# Fitting a helical minibinder to a Flavobacteriales cytochrome c

The surface our binder covers on this cytochrome c, from a Flavobacteriales bacterium, is a short helical stretch and the loops beside it, with greasy side chains lying next to an exposed arginine. The binder, 70 residues long, meets it with its first and third helices. Every structure and binding effect here is inferred by computation, not observed.

Target: MSRPIIGITSLVLLAIACGSSDAPMGSGVDGGMSKGEQLYRMNCVLCHGGNGKLGFNGAKDLTASVLTKAEMTARVSEGKGAMQPFKNMLTGKEIDAVVDHVRALAKKK

Starting binder: SPEMRAMFDRWEEFVREMHRLMKARDKRGQYREIRKFKRFARAAKTPAARRVARNDMKQVRMLEQMVRNQ

The predicted pose of the binder on its target:
Amino acid sequence: MSRPIIGITSLVLLAIACGSSDAPMGSGVDGGMSKGEQLYRMNCVLCHGGNGKLGFNGAKDLTASVLTKAEMTARVSEGKGAMQPFKNMLTGKEIDAVVDHVRALAKKK
Amino acid sequence: SPEMRAMFDRWEEFVREMHRLMKARDKRGQYREIRKFKRFARAAKTPAARRVARNDMKQVRMLEQMVRNQ
């Protein structure tokens, strides 16, 4: 009976981790910060961290991604595994803005 | 704005610390960090900061459930 773990339920955190709907109302949240960055910091930082490399709950290192822009957009829209789909929470333009920010993170390496 | 920068920076710090505490299986530390963040979030002053705080707190409530199920 040594392990309640249930660390398994950590994986179930998937259902919630990256999915807050209130973030899209971020207009005026920080006039000096792009919409893509604002959306990223509100919706993606929990799992990916500010630099894209945190790996919380099994999240992939975004700075090492080999996906094209189109593939990354589809990944954010449809989700995969631990990452929930964002197509019902963010508009297509908002997803594009987030993807632009994610791709900029890779360039900072 | 300085308040908004502080909101985003504190959230990133909270997330990093929670990740560390979960890896260390420090359940009491996880509850302590959650309480600290709740106090910070309740102190948000502007409407914009309060909206970000509400968004952050949705995620914190989900993390709390995860902590309880450890």

Each mutant is made from the working design, the best so far, and compared with it. Mutations are always in the binder.

## 1. Positions 15 and 59

We begin with V to A at position 15 and Q to T at position 59. V15 rests against target V45 and L46, while Q59 touches L46 and hydrogen-bonds to the backbone of M42.

The mutant scores far below the starting design, and no reliable complex emerges. Alanine may leave a hydrophobic gap, and threonine may be too short for the hydrogen bond; either could be responsible.

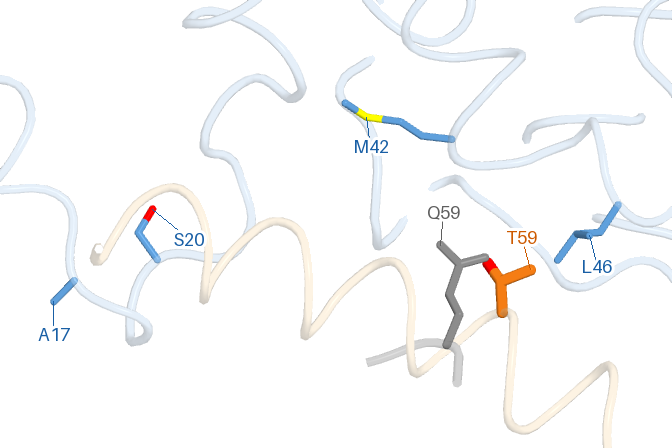
Q59T near target M42 and L46, with the old side chain gray, the new one orange and target residues blue. In every panel, a dashed line is a polar contact in that particular model; a bond that most other predictions lack is treated as absent in the text.

## 2. Positions 55 and 69

Next come N to Q at position 55 and N to Q at position 69. N55 lies against target M42 and hydrogen-bonds to its backbone; N69 only grazes target I6 and T9.

This is expected to be a much weaker binder, with no dependable placement. I suspect position 55, where an extra methylene could push the amide out of register.

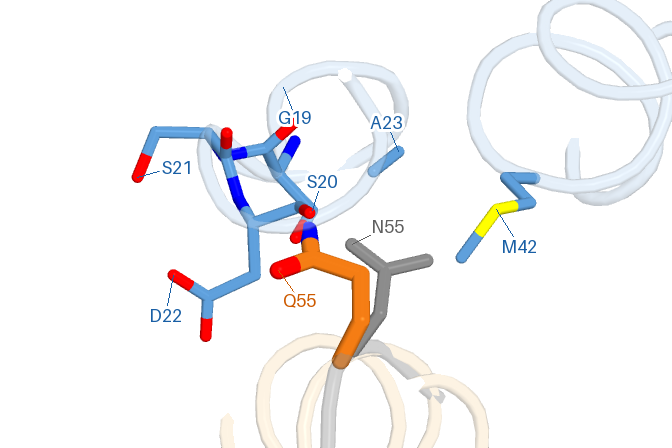
N55Q, overlaid on the earlier pose, near target D22 and M42.

## 3. Position 55

Here the only mutation is N to V at position 55, replacing the amide that bonds to the backbone of target M42.

The change is computed to be highly unfavorable, and the docking becomes uncertain. Valine's side chain cannot hydrogen-bond, so the starting interface probably depends on that link.

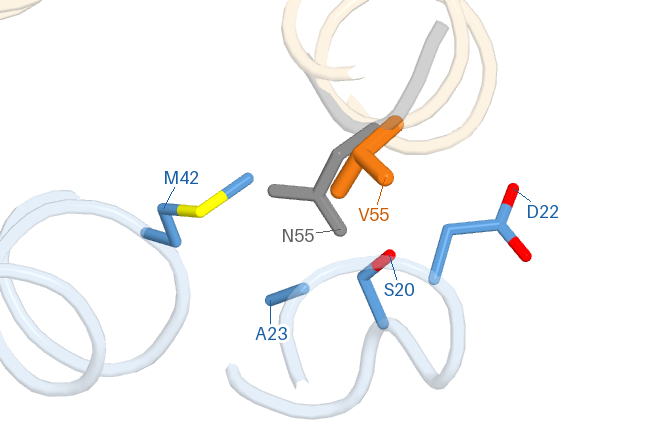
N55V, overlaid on the earlier pose, near target S20 and M42.

## 4. Positions 62 and 68

This mutant has M to V at position 62 and R to A at position 68. M62 leans on target I16, and R68 has no persistent partner.

It scores above the starting design and becomes the working design. V62 now sits against target L13 and A17, while A68 stays clear. Two interactions disappear: the hydrogen bond from binder F8 to the backbone of target R41, and the salt bridge from binder K58 to target D22. The contacts do not readily explain the gain or assign it to either mutation.

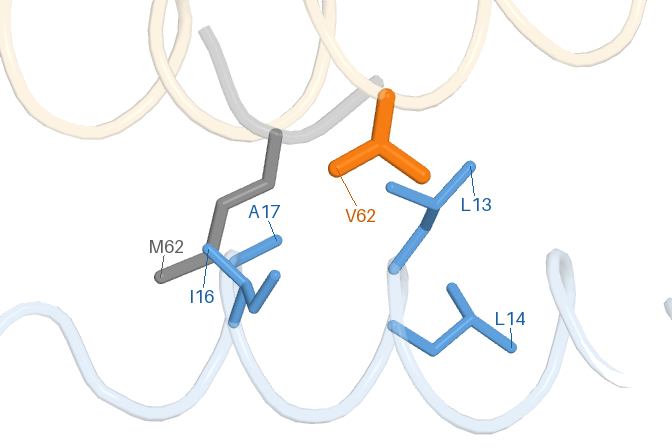
M62V among target L13, L14, I16 and A17.

## 5. Positions 48, 51 and 55

We have A to P at position 48, R to F at position 51 and N to A at position 55. Of the old residues, only N55 steadily engages the target, at M42.

A much weaker binder is expected, and the model cannot place it with confidence. Losing the N55 hydrogen bond again is a plausible cause, though proline could also disturb helix 3.

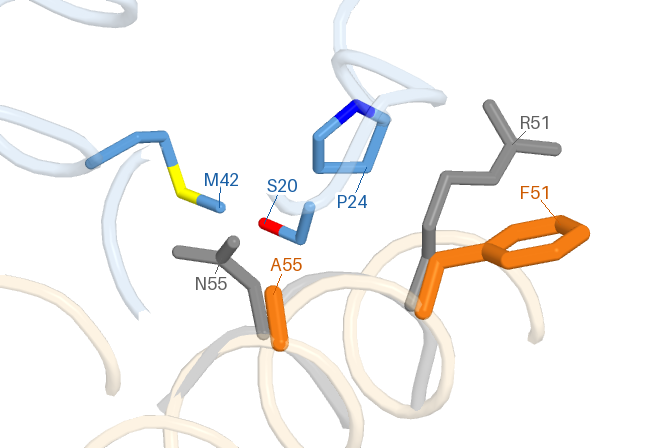
R51F and N55A, overlaid on the earlier pose, near target S20, P24 and M42.

## 6. Position 56

The mutation is D to Y at position 56, in helix 3, where the aspartate makes no lasting target contact.

It is computed to be favorable, and we carry it forward. Y56 packs against target M42 and hydrogen-bonds to the backbone of R41. The binder shifts, and N55 gives up its hydrogen bond to M42. Tyrosine probably suits this spot because its ring can cover the methionine while its hydroxyl reaches the main chain.

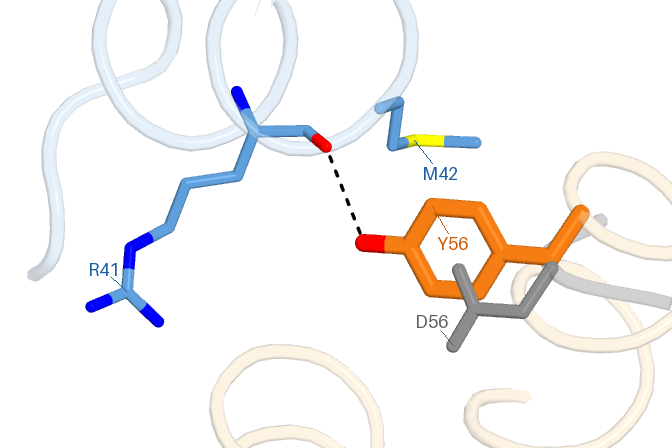
D56Y beside target R41 and M42.

## 7. Positions 4, 15 and 52

This mutant combines M to I at position 4, V to W at position 15 and V to F at position 52. M4 and V52 merely brush target Q38 and M42, respectively, whereas V15 sits on V45 and L46.

It scores far below the working design, without a convincing bound arrangement. Tryptophan may be too bulky for the space at 15, although F52 could add crowding of its own.

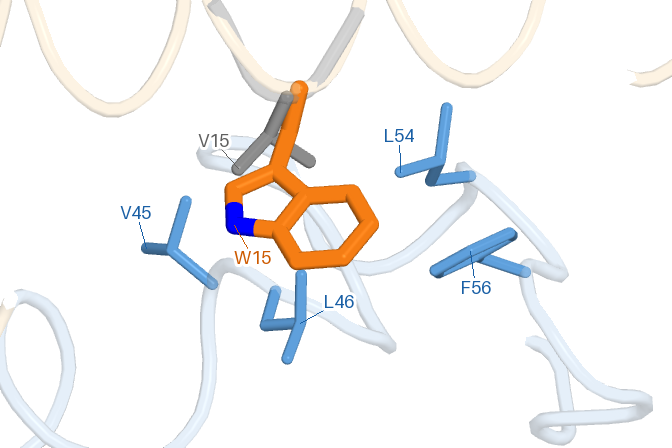
V15W, overlaid on the earlier pose, near target V45, L46, L54 and F56.

## 8. Positions 22 and 56

Now we take M to F at position 22 and Y to R at position 56. M22 touches target F56, and binder Y56 engages target R41 and M42.

The pair is computed to be strongly unfavorable and leaves the binding mode unresolved. Arginine is the likelier culprit, since it removes the ring from M42 and brings positive charge close to R41.

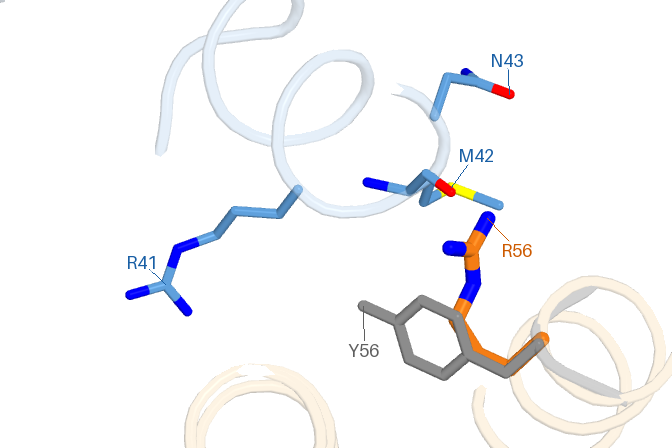
Y56R, overlaid on the earlier pose, near target R41, M42 and N43.

## 9. Positions 9, 15 and 66

The mutations are D to A at position 9, V to F at position 15 and M to H at position 66. D9 forms a salt bridge with target R41, V15 contacts V45 and L46, and M66 skims F56 and N57.

We expect a far weaker binder, and there is no trustworthy complex to inspect. Alanine cannot pair with R41, and phenylalanine may overfill position 15. Both smaller and larger residues there have now accompanied large setbacks, though never alone.

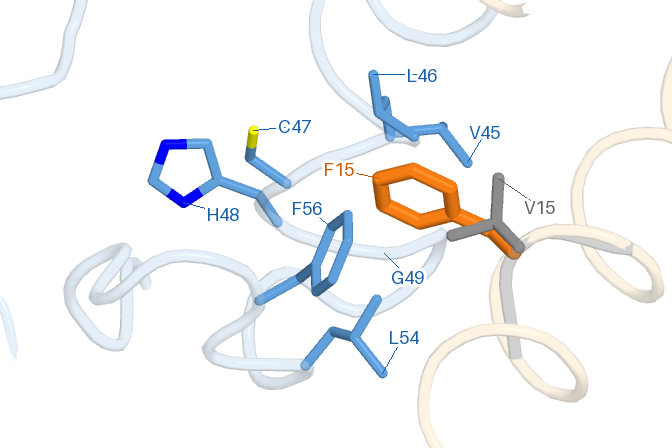
V15F, overlaid on the earlier pose, near target V45, L46, L54 and F56.

## 10. Position 63

Consider L to Y at position 63, where leucine spans target L46 and F56.

This mutant scores below the working design. Y63 keeps L46 but loses F56, and the binder moves. Binder S1 gains a hydrogen bond with target D30, Q59 reaches L46 and V62 reaches I16, evidently without compensating. Leucine probably fits between the two hydrophobic residues better than a long ring with a polar tip.

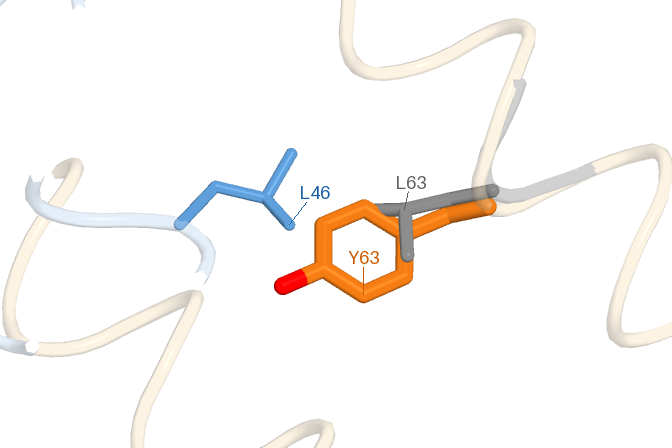
L63Y beside target L46, with the old binder overlaid on the new pose.

## 11. Positions 5, 22 and 55

Here we combine R to D at position 5, M to F at position 22 and N to V at position 55. R5 lightly touches target D30, M33 and R41. M22 lies on target F56, and N55 on M42.

The result is expected to be a stronger binder and takes over as the working design. F22 and V55 keep their predecessors' partners, D5 just grazes M33, and binder M66 settles against target N57. Removing positive charge near R41 may help, as may the aromatic pairing with F56, but the credit cannot be divided.

Notice that valine at 55 was very costly in mutant 3. With Y56 installed, N55 had already lost its hydrogen bond, so a purely nonpolar side chain may now suffice.

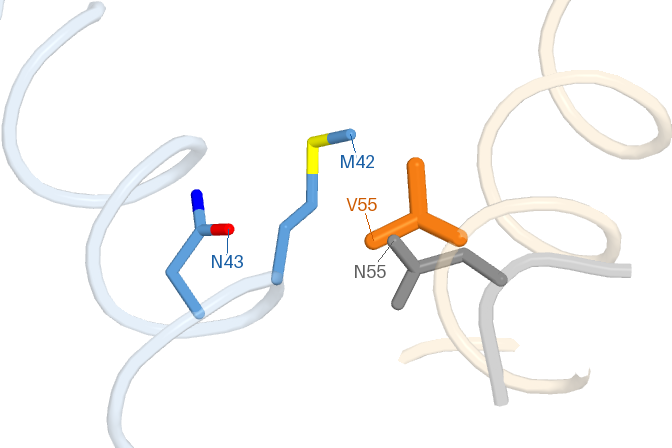
N55V beside target M42 and N43.

## 12. Position 1

We make S to A at position 1, where the serine has a backbone hydrogen bond with target D30.

The mutant scores level with the working design, which we keep. The binder shifts and A1 only brushes D30, suggesting that this terminal bond contributes little.

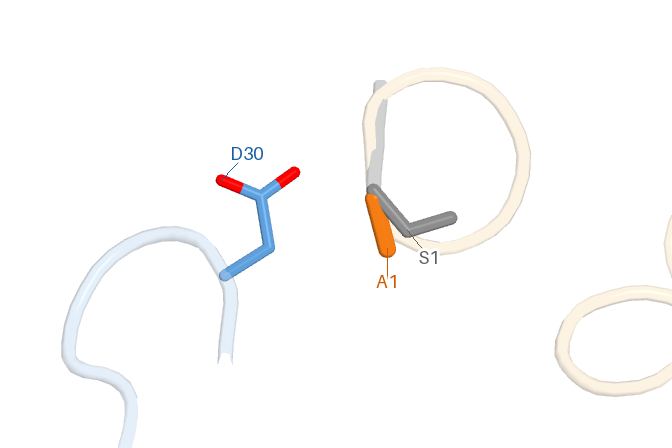
S1A beside target D30.

## 13. Positions 8, 9 and 63

This one carries F to Y at position 8, D to E at position 9 and L to A at position 63. F8 nestles among target M33, Q38, R41 and M42; D9 pairs with R41; L63 bridges L46 and F56.

Together they are computed to be very unfavorable. In a shifted complex, Y8 lies on target V29, E9 has no stable partner and A63 retains only F56. Binder E12 and Y56 lose their hydrogen bonds to the target backbone, while W11 and H19 gain such bonds. Even the conservative swaps may upset a close fit, but the truncation at 63 could be responsible too.

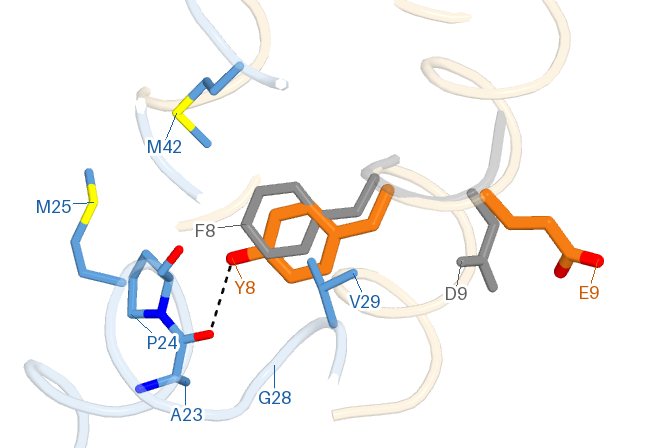
F8Y and D9E near target V29 and M42, with the old binder overlaid on the new pose.

## 14. Position 59

The single mutation is Q to R at position 59, whose glutamine hydrogen-bonds to the backbone of target M42.

Arginine is expected to make a much weaker binder. R59 keeps that bond and adds contact with L46, but the binder moves and Y56 no longer packs against target R41. The longer, charged side chain may satisfy its own partner at the expense of the tyrosine's fit.

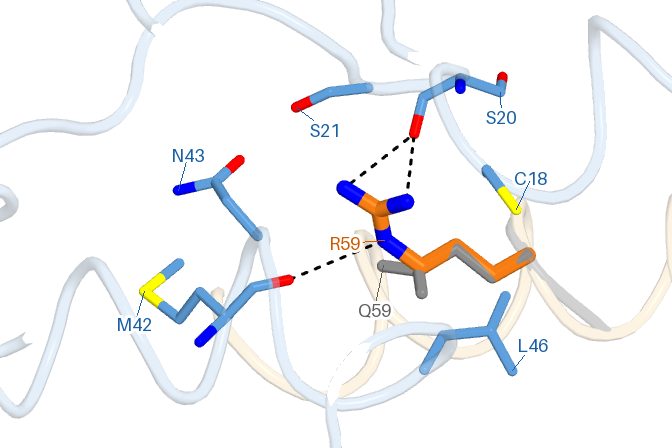
Q59R near target M42, N43 and L46, with the old binder overlaid on the new pose.

## 15. Positions 19, 51 and 63

We turn to H to Y at position 19, R to G at position 51 and L to Y at position 63. H19 rests on target L54 and F56, R51 grazes M42, and L63 contacts L46 and F56.

The combination scores far below the working design and yields no credible docking. Y63 was already unfavorable alone. A larger ring at 19 may crowd the target loop, and glycine may loosen helix 3.

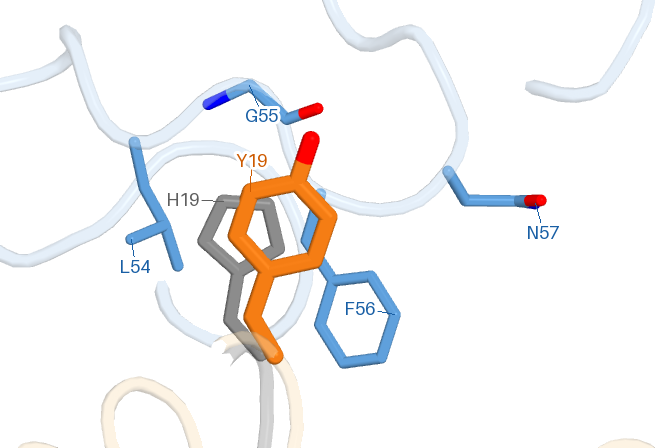
H19Y, overlaid on the earlier pose, near target L54, G55, F56 and N57.

## 16. Positions 5, 47 and 52

The changes are D to F at position 5, P to L at position 47 and V to E at position 52. D5 skims target M33, P47 has no regular contact, and V52 lies against M42.

This set is computed to be markedly unfavorable. F5 meets target G28, L47 stays clear and E52 remains on M42. The binder shifts, and Y56 loses both its packing and its hydrogen bond with target R41. A carboxylate against methionine is a poor match and may contribute.

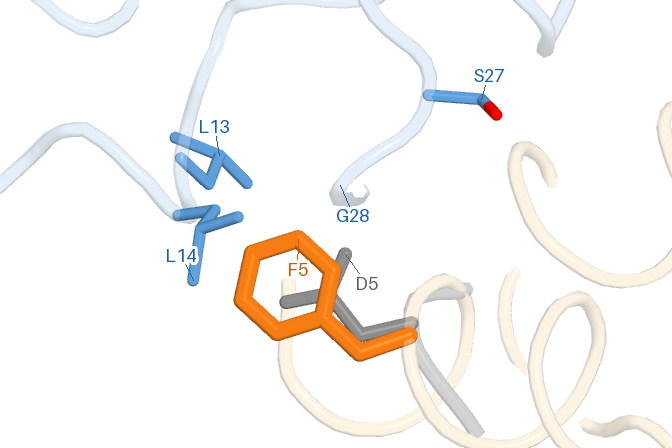
D5F near target S27 and G28, with the old binder overlaid on the new pose.

## 17. Positions 11 and 59

This mutant pairs W to E at position 11 with Q to Y at position 59. W11 covers target V45 and L46, and Q59 bonds to the backbone of M42.

It is expected to be a far weaker binder, and its position on the target is indeterminate. Glutamate replaces a broad hydrophobic face with a charge, while tyrosine probably cannot reproduce glutamine's bonding geometry.

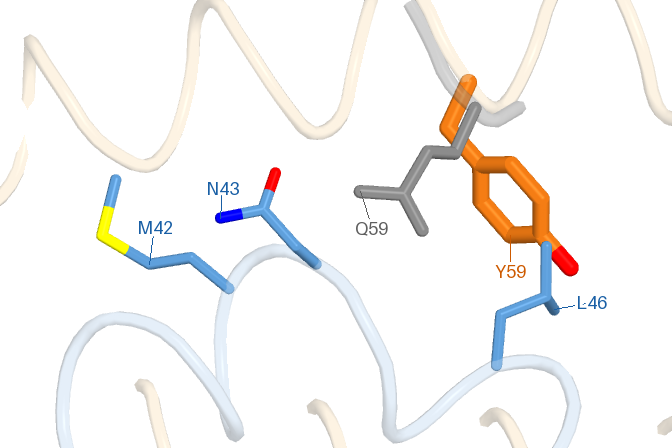
Q59Y, overlaid on the earlier pose, near target M42, N43 and L46.

## What this target wants

The best design is mutant 11, which scores far above the start and has a confidently predicted interface. It carries R5D, M22F, N55V, D56Y, M62V and R68A.

Final binder: SPEMDAMFDRWEEFVREMHRLFKARDKRGQYREIRKFKRFARAAKTPAARRVARVYMKQVRVLEQMVANQ

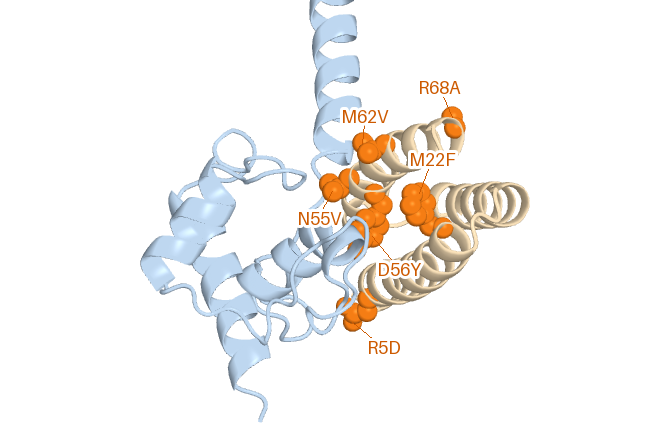
The final complex, with the target pale blue, the binder pale orange and side chains that differ from the start as orange spheres.

The predictions favor snug hydrophobic cover in three places. Target M42 takes binder F8, V52, V55 and Y56. The V45 and L46 patch takes the large ring of W11 and the medium aliphatic side chains of V15 and L63. Target F56 is surrounded by H19, F22, L63 and M66.

They also favor a few well-placed polar groups: aspartate at 9 to pair with target R41, glutamate at 12 for the backbone of G50, tyrosine at 56 for the backbone of R41, and glutamine at 59 for the backbone of M42. Tyrosine at 56 is the one gain traced to a single mutation. Position 55 appears to need asparagine until that tyrosine is present, while position 1 tolerates alanine.

The clearest things to avoid are arginine at 59 and tyrosine at 63. Less certainly, since the mutations came in groups, the predictions argue against resizing V15, disturbing F8 and D9, or placing charge at 11, 52 or 56.